The target is a bacterial DUF3263 domain-containing protein, or possibly one domain of it. Its site consists of a helical stretch and the loop leading into it, and the binder is a nanobody.

Target sequence: MPFEYSPEVLQVLAEHGVRPTASTPPALVKDHVTTLYLYELRSLRAAMMREEFPKREYADRVARLRSRYRLMSLSSERWVKKA

Starting nanobody: EVQLVESGGGVVQPGGSLRLSCAASGFTLSDYSMYWYRQAAGIERELIASINVLGNTYYVDSVKGRFTISRDNSENTMYLQMNSLRAEDTGLYYCAKIAVFFTDFDFGNTRNVDVWGQGTLVTVSS

This is the structural model for those sequences.
Amino acid sequence: MPFEYSPEVLQVLAEHGVRPTASTPPALVKDHVTTLYLYELRSLRAAMMREEFPKREYADRVARLRSRYRLMSLSSERWVKKA
Amino acid sequence: EVQLVESGGGVVQPGGSLRLSCAASGFTLSDYSMYWYRQAAGIERELIASINVLGNTYYVDSVKGRFTISRDNSENTMYLQMNSLRAEDTGLYYCAKIAVFFTDFDFGNTRNVDVWGQGTLVTVSS
């Protein structure tokens, strides 16, 4: 079944290097975006533990990271136009 | 070294059950979405099931209700419980870790797979 992703969602996904096809279920794309976020979050925590930035900055850096992944707050059926 | 090793395949009669294992080494399996693919003779590998980092699962329609994906984080192992097996389930079963960064997102396009296991053969025959 073909999926029609909204152009706004496609733009945000492209910023993550993610380009679904018309056959890609949005739930699976969201699973991958979640993996990307958690990968970056683990990297950020590791950088803090290595003292690459002050621990007091961690919460702000997490907030900025989370804002780049705002699509995760949207249910995946909202990523496509209704048939 | 990052590796996936599948096991648990075999010969079973229609209606039977098998449990496949996918043991991961070199990375923490629960940090990633993990996937099961299968390949019948003369057909491209097809995605059949996945489990995401939060534990949510996805199944293609042909296996929904018959197959269950799960994982055991203490053993760094993913499982595929296959019940009510049919002749069309015959094939090589692979677990896969998809690359974190890639440019195309098509589960039929296997070039984005970071790591494959060697596959485990499931034969369903009367």

Every structure and outcome here is computed, and nothing comes from a binding experiment. Numbering is sequential along each chain, with no antibody scheme.

At the start, CDR1 and CDR2 lie mainly against the target's helix, while CDR3 spans both helix and loop. Each step edits the parent, the best nanobody so far, and is compared with it.

What does S50N do in CDR2?

Prediction: The modelled interaction gets weaker, and the starting design remains the parent. Ser50 only grazes the target's Leu28 and Asp31. The larger asparagine may not fit there, but the variant cannot be placed reliably on the target, so the cause is uncertain.

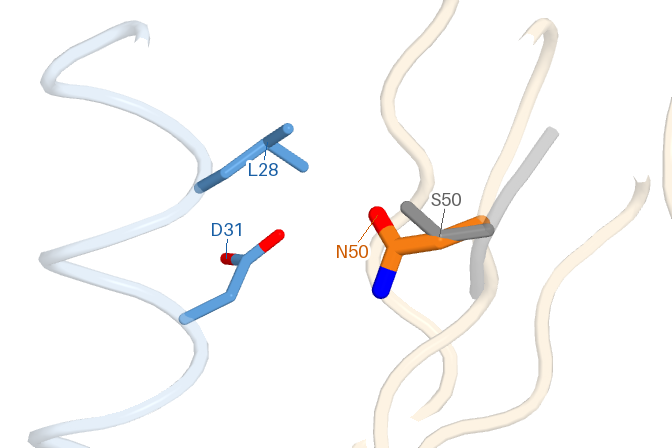
S50N, with the old side chain in gray, the new one in orange, and target Leu28 and Asp31 in blue. These views use one predicted model apiece and draw its polar contacts as dashes; the description keeps to bonds found in a majority of the models.

How does G108N in CDR3 fare?

Prediction: It is expected to enhance affinity and is carried forward. Neither glycine nor asparagine keeps a steady contact with the target, and binder Ser33 loses its hydrogen bond to target Thr35. These contacts do not explain the gain.

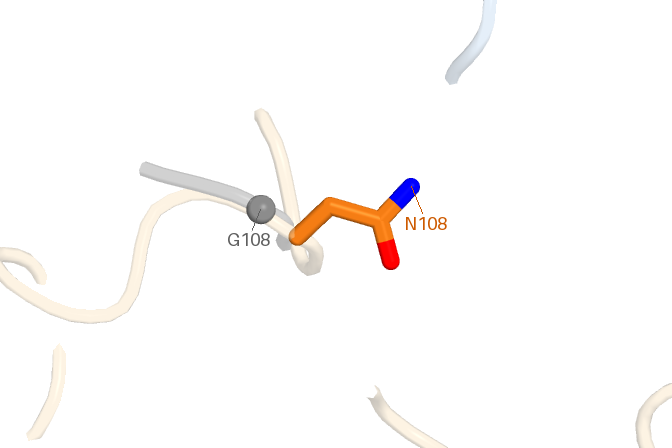
G108N, with no target residue near enough to be drawn.

What if S33Q in CDR1 is combined with D104P in CDR3?

Prediction: The pair brings a predicted loss and is dropped. In the parent, Ser33 brushes target Asp31 and Thr35, and Asp104 brushes target Arg19. The variant has no dependable binding geometry. Glutamine's length or proline's backbone restriction could be responsible.

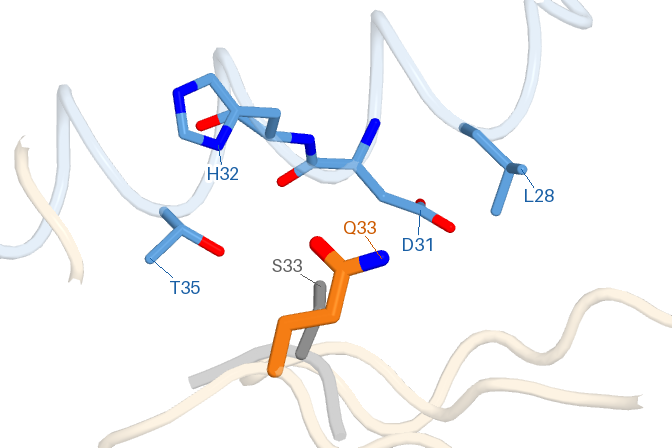
S33Q beside target Leu28, Asp31, His32 and Thr35.

What comes of N52F in CDR2 together with V100P in CDR3?

Prediction: They are expected to reduce affinity, so the parent stands. Phe52 lies against target Ala27, Leu28 and Asp31, but cannot make the hydrogen bond that Asn52 gave that aspartate. Val100 had a backbone hydrogen bond to target His32 and rested against Tyr39, whereas proline, which lacks a backbone NH, only skims His32 and Thr35. The binder's own Asp31 also loses its salt bridge to target Arg42. The lost polar contacts plausibly matter, though neither edit can be blamed alone.

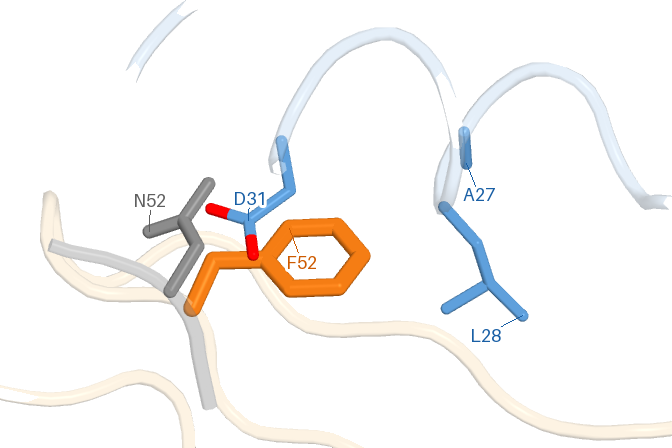
N52F with target Ala27, Leu28 and Asp31.

How does the design respond to S33I in CDR1 plus F105D in CDR3?

Prediction: Modelled affinity stays about level, and the parent is kept. Phe105 sat among target Val18, Thr24, Val29 and His32, with backbone hydrogen bonds to Arg19 and Thr24. Asp105 hardly reaches the target's loop, and the salt bridge to target Arg42 goes too. Meanwhile, Ile33 presses against target Asp31 and Thr35, and binder Phe107 takes up contact with target Val29 and His32. This new packing may offset the losses.

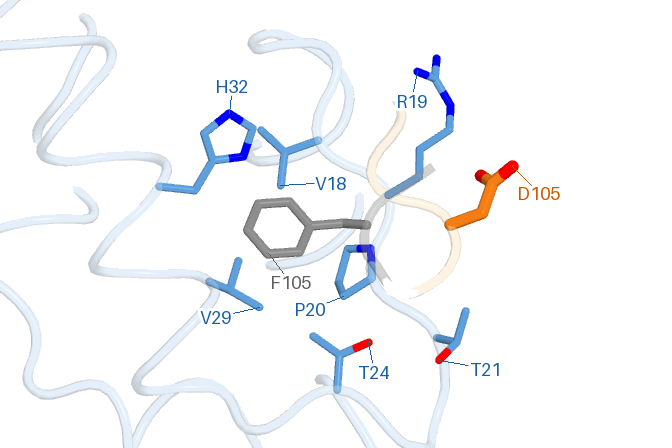
F105D with target Val18, Arg19, Pro20, Thr21, Thr24, Val29 and His32.

What is the effect of V100L in CDR3?

Prediction: The modelled interaction gets stronger, and Leu100 joins the parent. It keeps valine's backbone hydrogen bond to target His32 and contact with Tyr39, and also reaches Thr35 and Leu36. The longer hydrophobic side chain probably covers this face of the helix better.

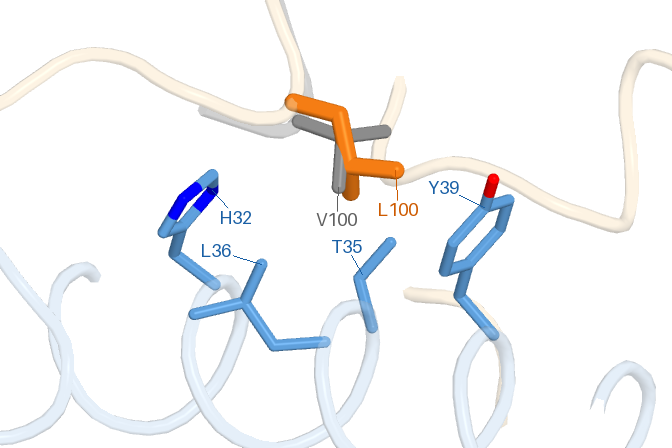
V100L with target His32, Thr35, Leu36 and Tyr39.

What happens with M34I in CDR1 and F107P in CDR3?

Prediction: There is a predicted gain, and both edits are kept. Position 34 has no stable target contact before or after. Pro107 retains phenylalanine's contact with target Leu28 but gives up Thr24. Binder Phe105 now meets both of those residues while leaving target Val18, and binder Asp106 gains a hydrogen bond to target Thr21. Proline may hold CDR3 in a useful shape, although its contribution cannot be separated from that of Ile34.

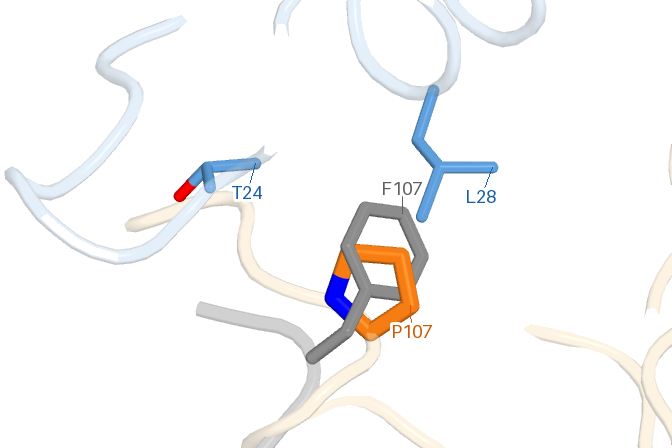
F107P beside target Thr24 and Leu28.

How do L100M and D106R, both in CDR3, compare with the parent?

Prediction: The modelled interaction weakens, and neither is retained. Met100 makes the same contacts as leucine. Arg106 merely leans on target Thr21, whereas Asp106 hydrogen-bonded to target Thr21 and Ser23 and touched Thr24. A short carboxylate suits such hydroxyl-bearing residues, which suggests D106R as the cause without isolating it.

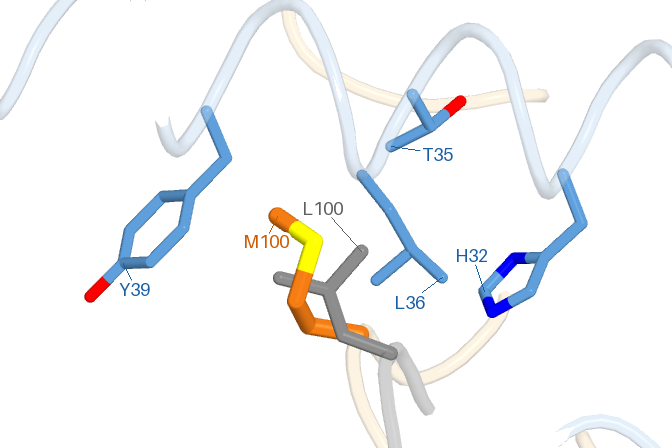
L100M with target His32, Thr35, Leu36 and Tyr39.

What does Y35M in CDR1 bring?

Prediction: It is expected to reduce affinity, so Tyr35 stays. The tyrosine only just touches target Leu28, and methionine has no lasting contact. Elsewhere, binder Leu100 loses target Thr35, and binder Asp106 loses target Thr24. The aromatic ring may therefore act indirectly, by supporting CDR3.

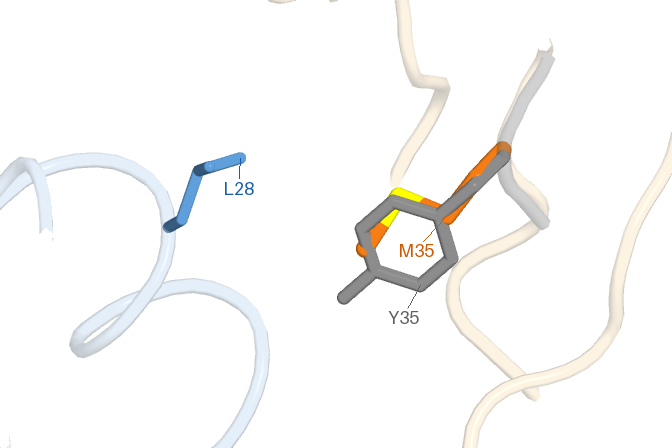
Y35M near target Leu28.

What if S33I is paired with F105W?

Prediction: The result is a large predicted loss, and the parent is unchanged. Ile33 contacts target Asp31, His32 and Thr35, more than serine did. Trp105 still meets target Thr24 and Leu28, but loses Val29, His32 and the backbone hydrogen bond to Arg19. The bulkier ring may fit poorly between loop and helix, although Ile33 could share the blame.

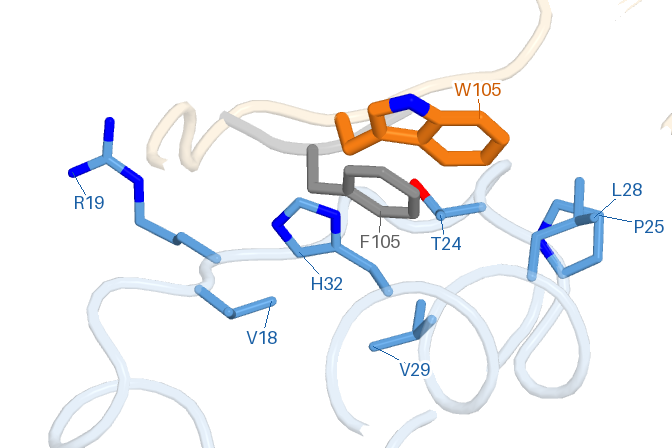
F105W with target Val18, Arg19, Thr24, Pro25, Leu28, Val29 and His32.

How does F105G fare on its own?

Prediction: The modelled interaction gets weaker, and Phe105 remains. Glycine makes only glancing contact with target Leu28 and His32, and the backbone hydrogen bonds to Arg19 and Thr24 disappear. Binder Asp106 also trades its bonds to target Thr21 and Ser23 for one to Thr24. In this parent, the phenyl ring seems both to supply packing and to position the nearby backbone.

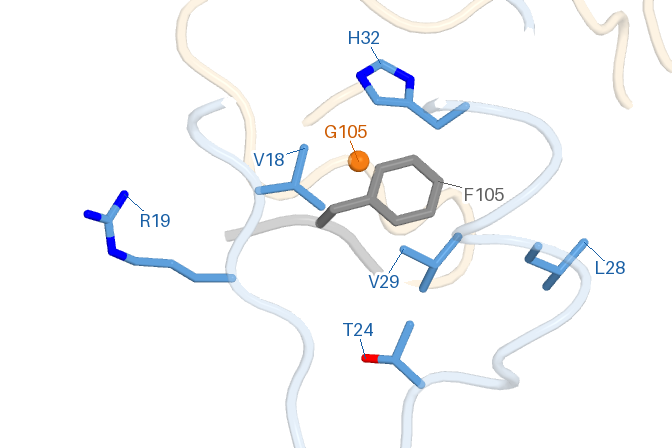
F105G with target Val18, Arg19, Thr24, Leu28, Val29 and His32.

What follows from T103G in CDR3?

Prediction: Expected affinity is essentially unchanged, and the edit is not adopted. Thr103 lightly touches target Gly17 and Arg19, while Gly103 forms a backbone-to-backbone hydrogen bond with that arginine. Glycine's added flexibility may cancel the benefit of the bond.

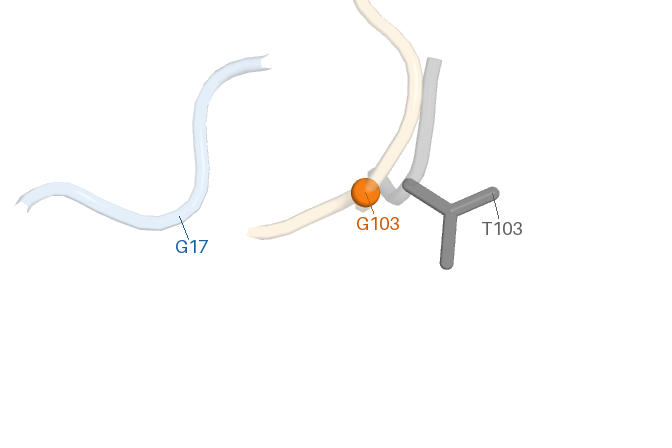
T103G near target Gly17.

And what about F105Q?

Prediction: It is expected to reduce affinity sharply and is discarded. Gln105 keeps the backbone hydrogen bond to target Arg19, but loses the one to Thr24 and all the ring's packing against Thr24, Leu28, Val29 and His32. Binder Asp106 and Asn108 both lose their bonds to target Ser23. A polar amide is probably a poor match for this largely nonpolar patch, though the contacts do not clearly explain why it fares worse than glycine.

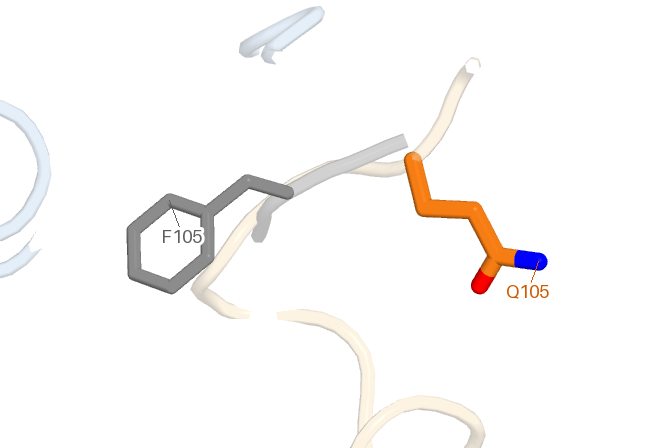
F105Q, with the old binder laid onto the new pose and no target residue close enough to be drawn.

What do S33N in CDR1 and T103R in CDR3 do together?

Prediction: They give a predicted loss, so the parent carries on. Both replace residues with only faint contacts. Asn33 hydrogen-bonds to target Thr35 and the backbone of target Asp31, while Arg103 lies against target Arg19. Bringing like charges together may cost more than the new bonds return, and binder Val53 also loses contact with target Thr34.

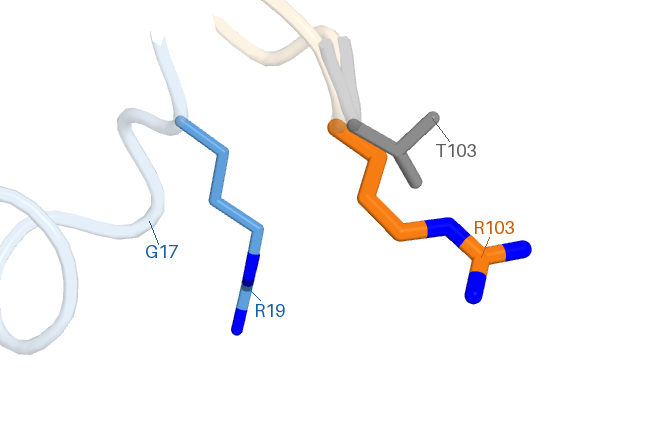
T103R beside target Gly17 and Arg19.

What happens when N108G restores the starting glycine?

Prediction: The modelled interaction is about as strong as before, and the parent keeps Asn108. The asparagine now hydrogen-bonds to the backbone of target Ser23, while glycine has no steady contact. That bond appears to add little, and the earlier advantage of asparagine may have depended on the surrounding sequence.

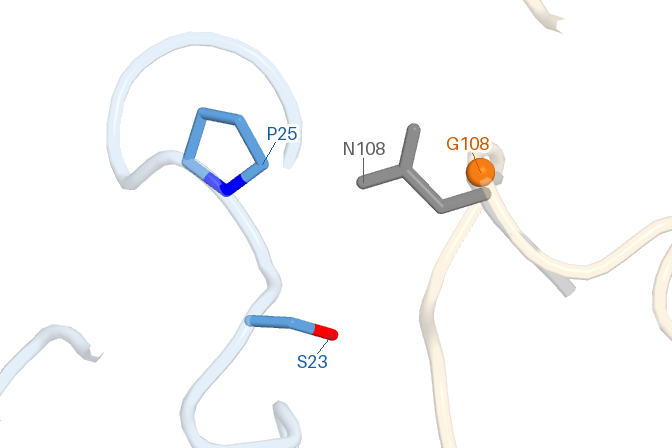
N108G with target Ser23 and Pro25.

How does CDR3 respond to F102V with D104E?

Prediction: The pair is expected to enhance affinity and becomes the parent. Val102, like the phenylalanine, only grazes target Gly17. Asp104 scarcely reached target Arg19, whereas the longer Glu104 rests against target Thr21. Binder Leu100 loses its contact with target Thr35. Glutamate's reach or valine's smaller bulk may help, but these modest contact changes do not settle which.

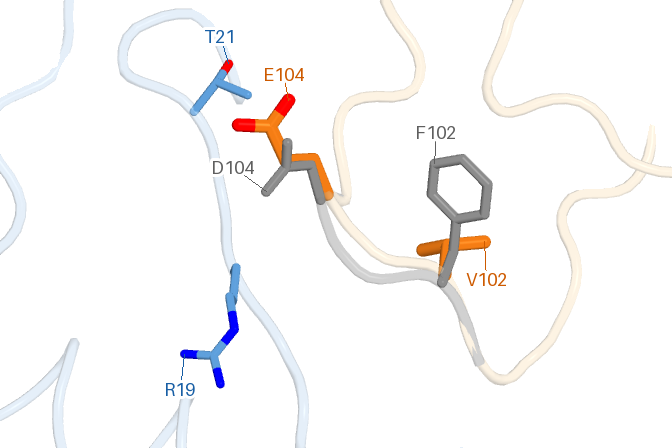
D104E and F102V with target Arg19 and Thr21.

Which design ranks highest overall?

It is the one carrying M34I, V100L, F102V, D104E, F107P and G108N. It shows a large predicted gain over the start, and its interface is modelled with confidence.

Final nanobody: EVQLVESGGGVVQPGGSLRLSCAASGFTLSDYSIYWYRQAAGIERELIASINVLGNTYYVDSVKGRFTISRDNSENTMYLQMNSLRAEDTGLYYCAKIALFVTEFDPNNTRNVDVWGQGTLVTVSS

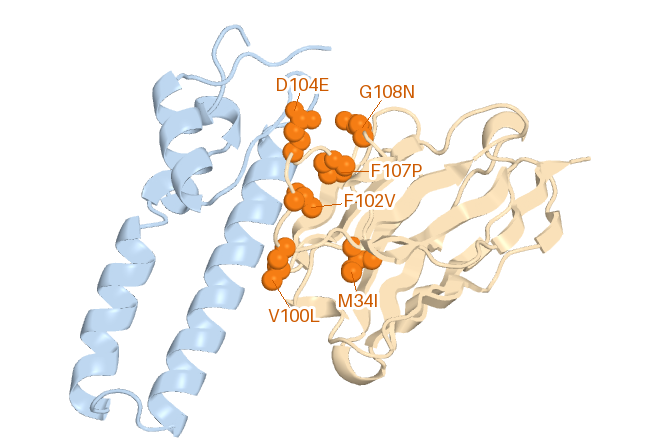
The whole final complex, with the target in pale blue, the binder in pale orange and side chains that differ from the start as orange spheres.

What does this target want from a binder?

The predictions favor hydrophobic CDR3 side chains along the helix: Leu100 and Phe101 against target Leu36 and Tyr39, Pro107 against target Leu28, and Phe105 between helix and loop, its backbone bonded to target Arg19 and Thr24. Beside the loop they favor acidic residues, with Asp106 bonding to target Thr21 and Ser23 and Glu104 alongside. Binder Asn52 supplies a hydrogen bond to target Asp31, and binder Asp31 a salt bridge to target Arg42. The binder's Val53, Leu54 and Tyr58 add packing, and its Tyr35 and Ser50 are worth keeping despite scant contact.

The predictions disfavor glycine or glutamine at binder position 105, although aspartate there was tolerated alongside Ile33 in an earlier parent. On the evidence of paired edits only, they also argue against Trp105, Phe52, proline at 100 or 104, arginine at 103 or 106, and glutamine or asparagine at 33. An added hydrogen bond does not by itself promise a predicted gain, so each edit is best judged by what happens across the whole interface.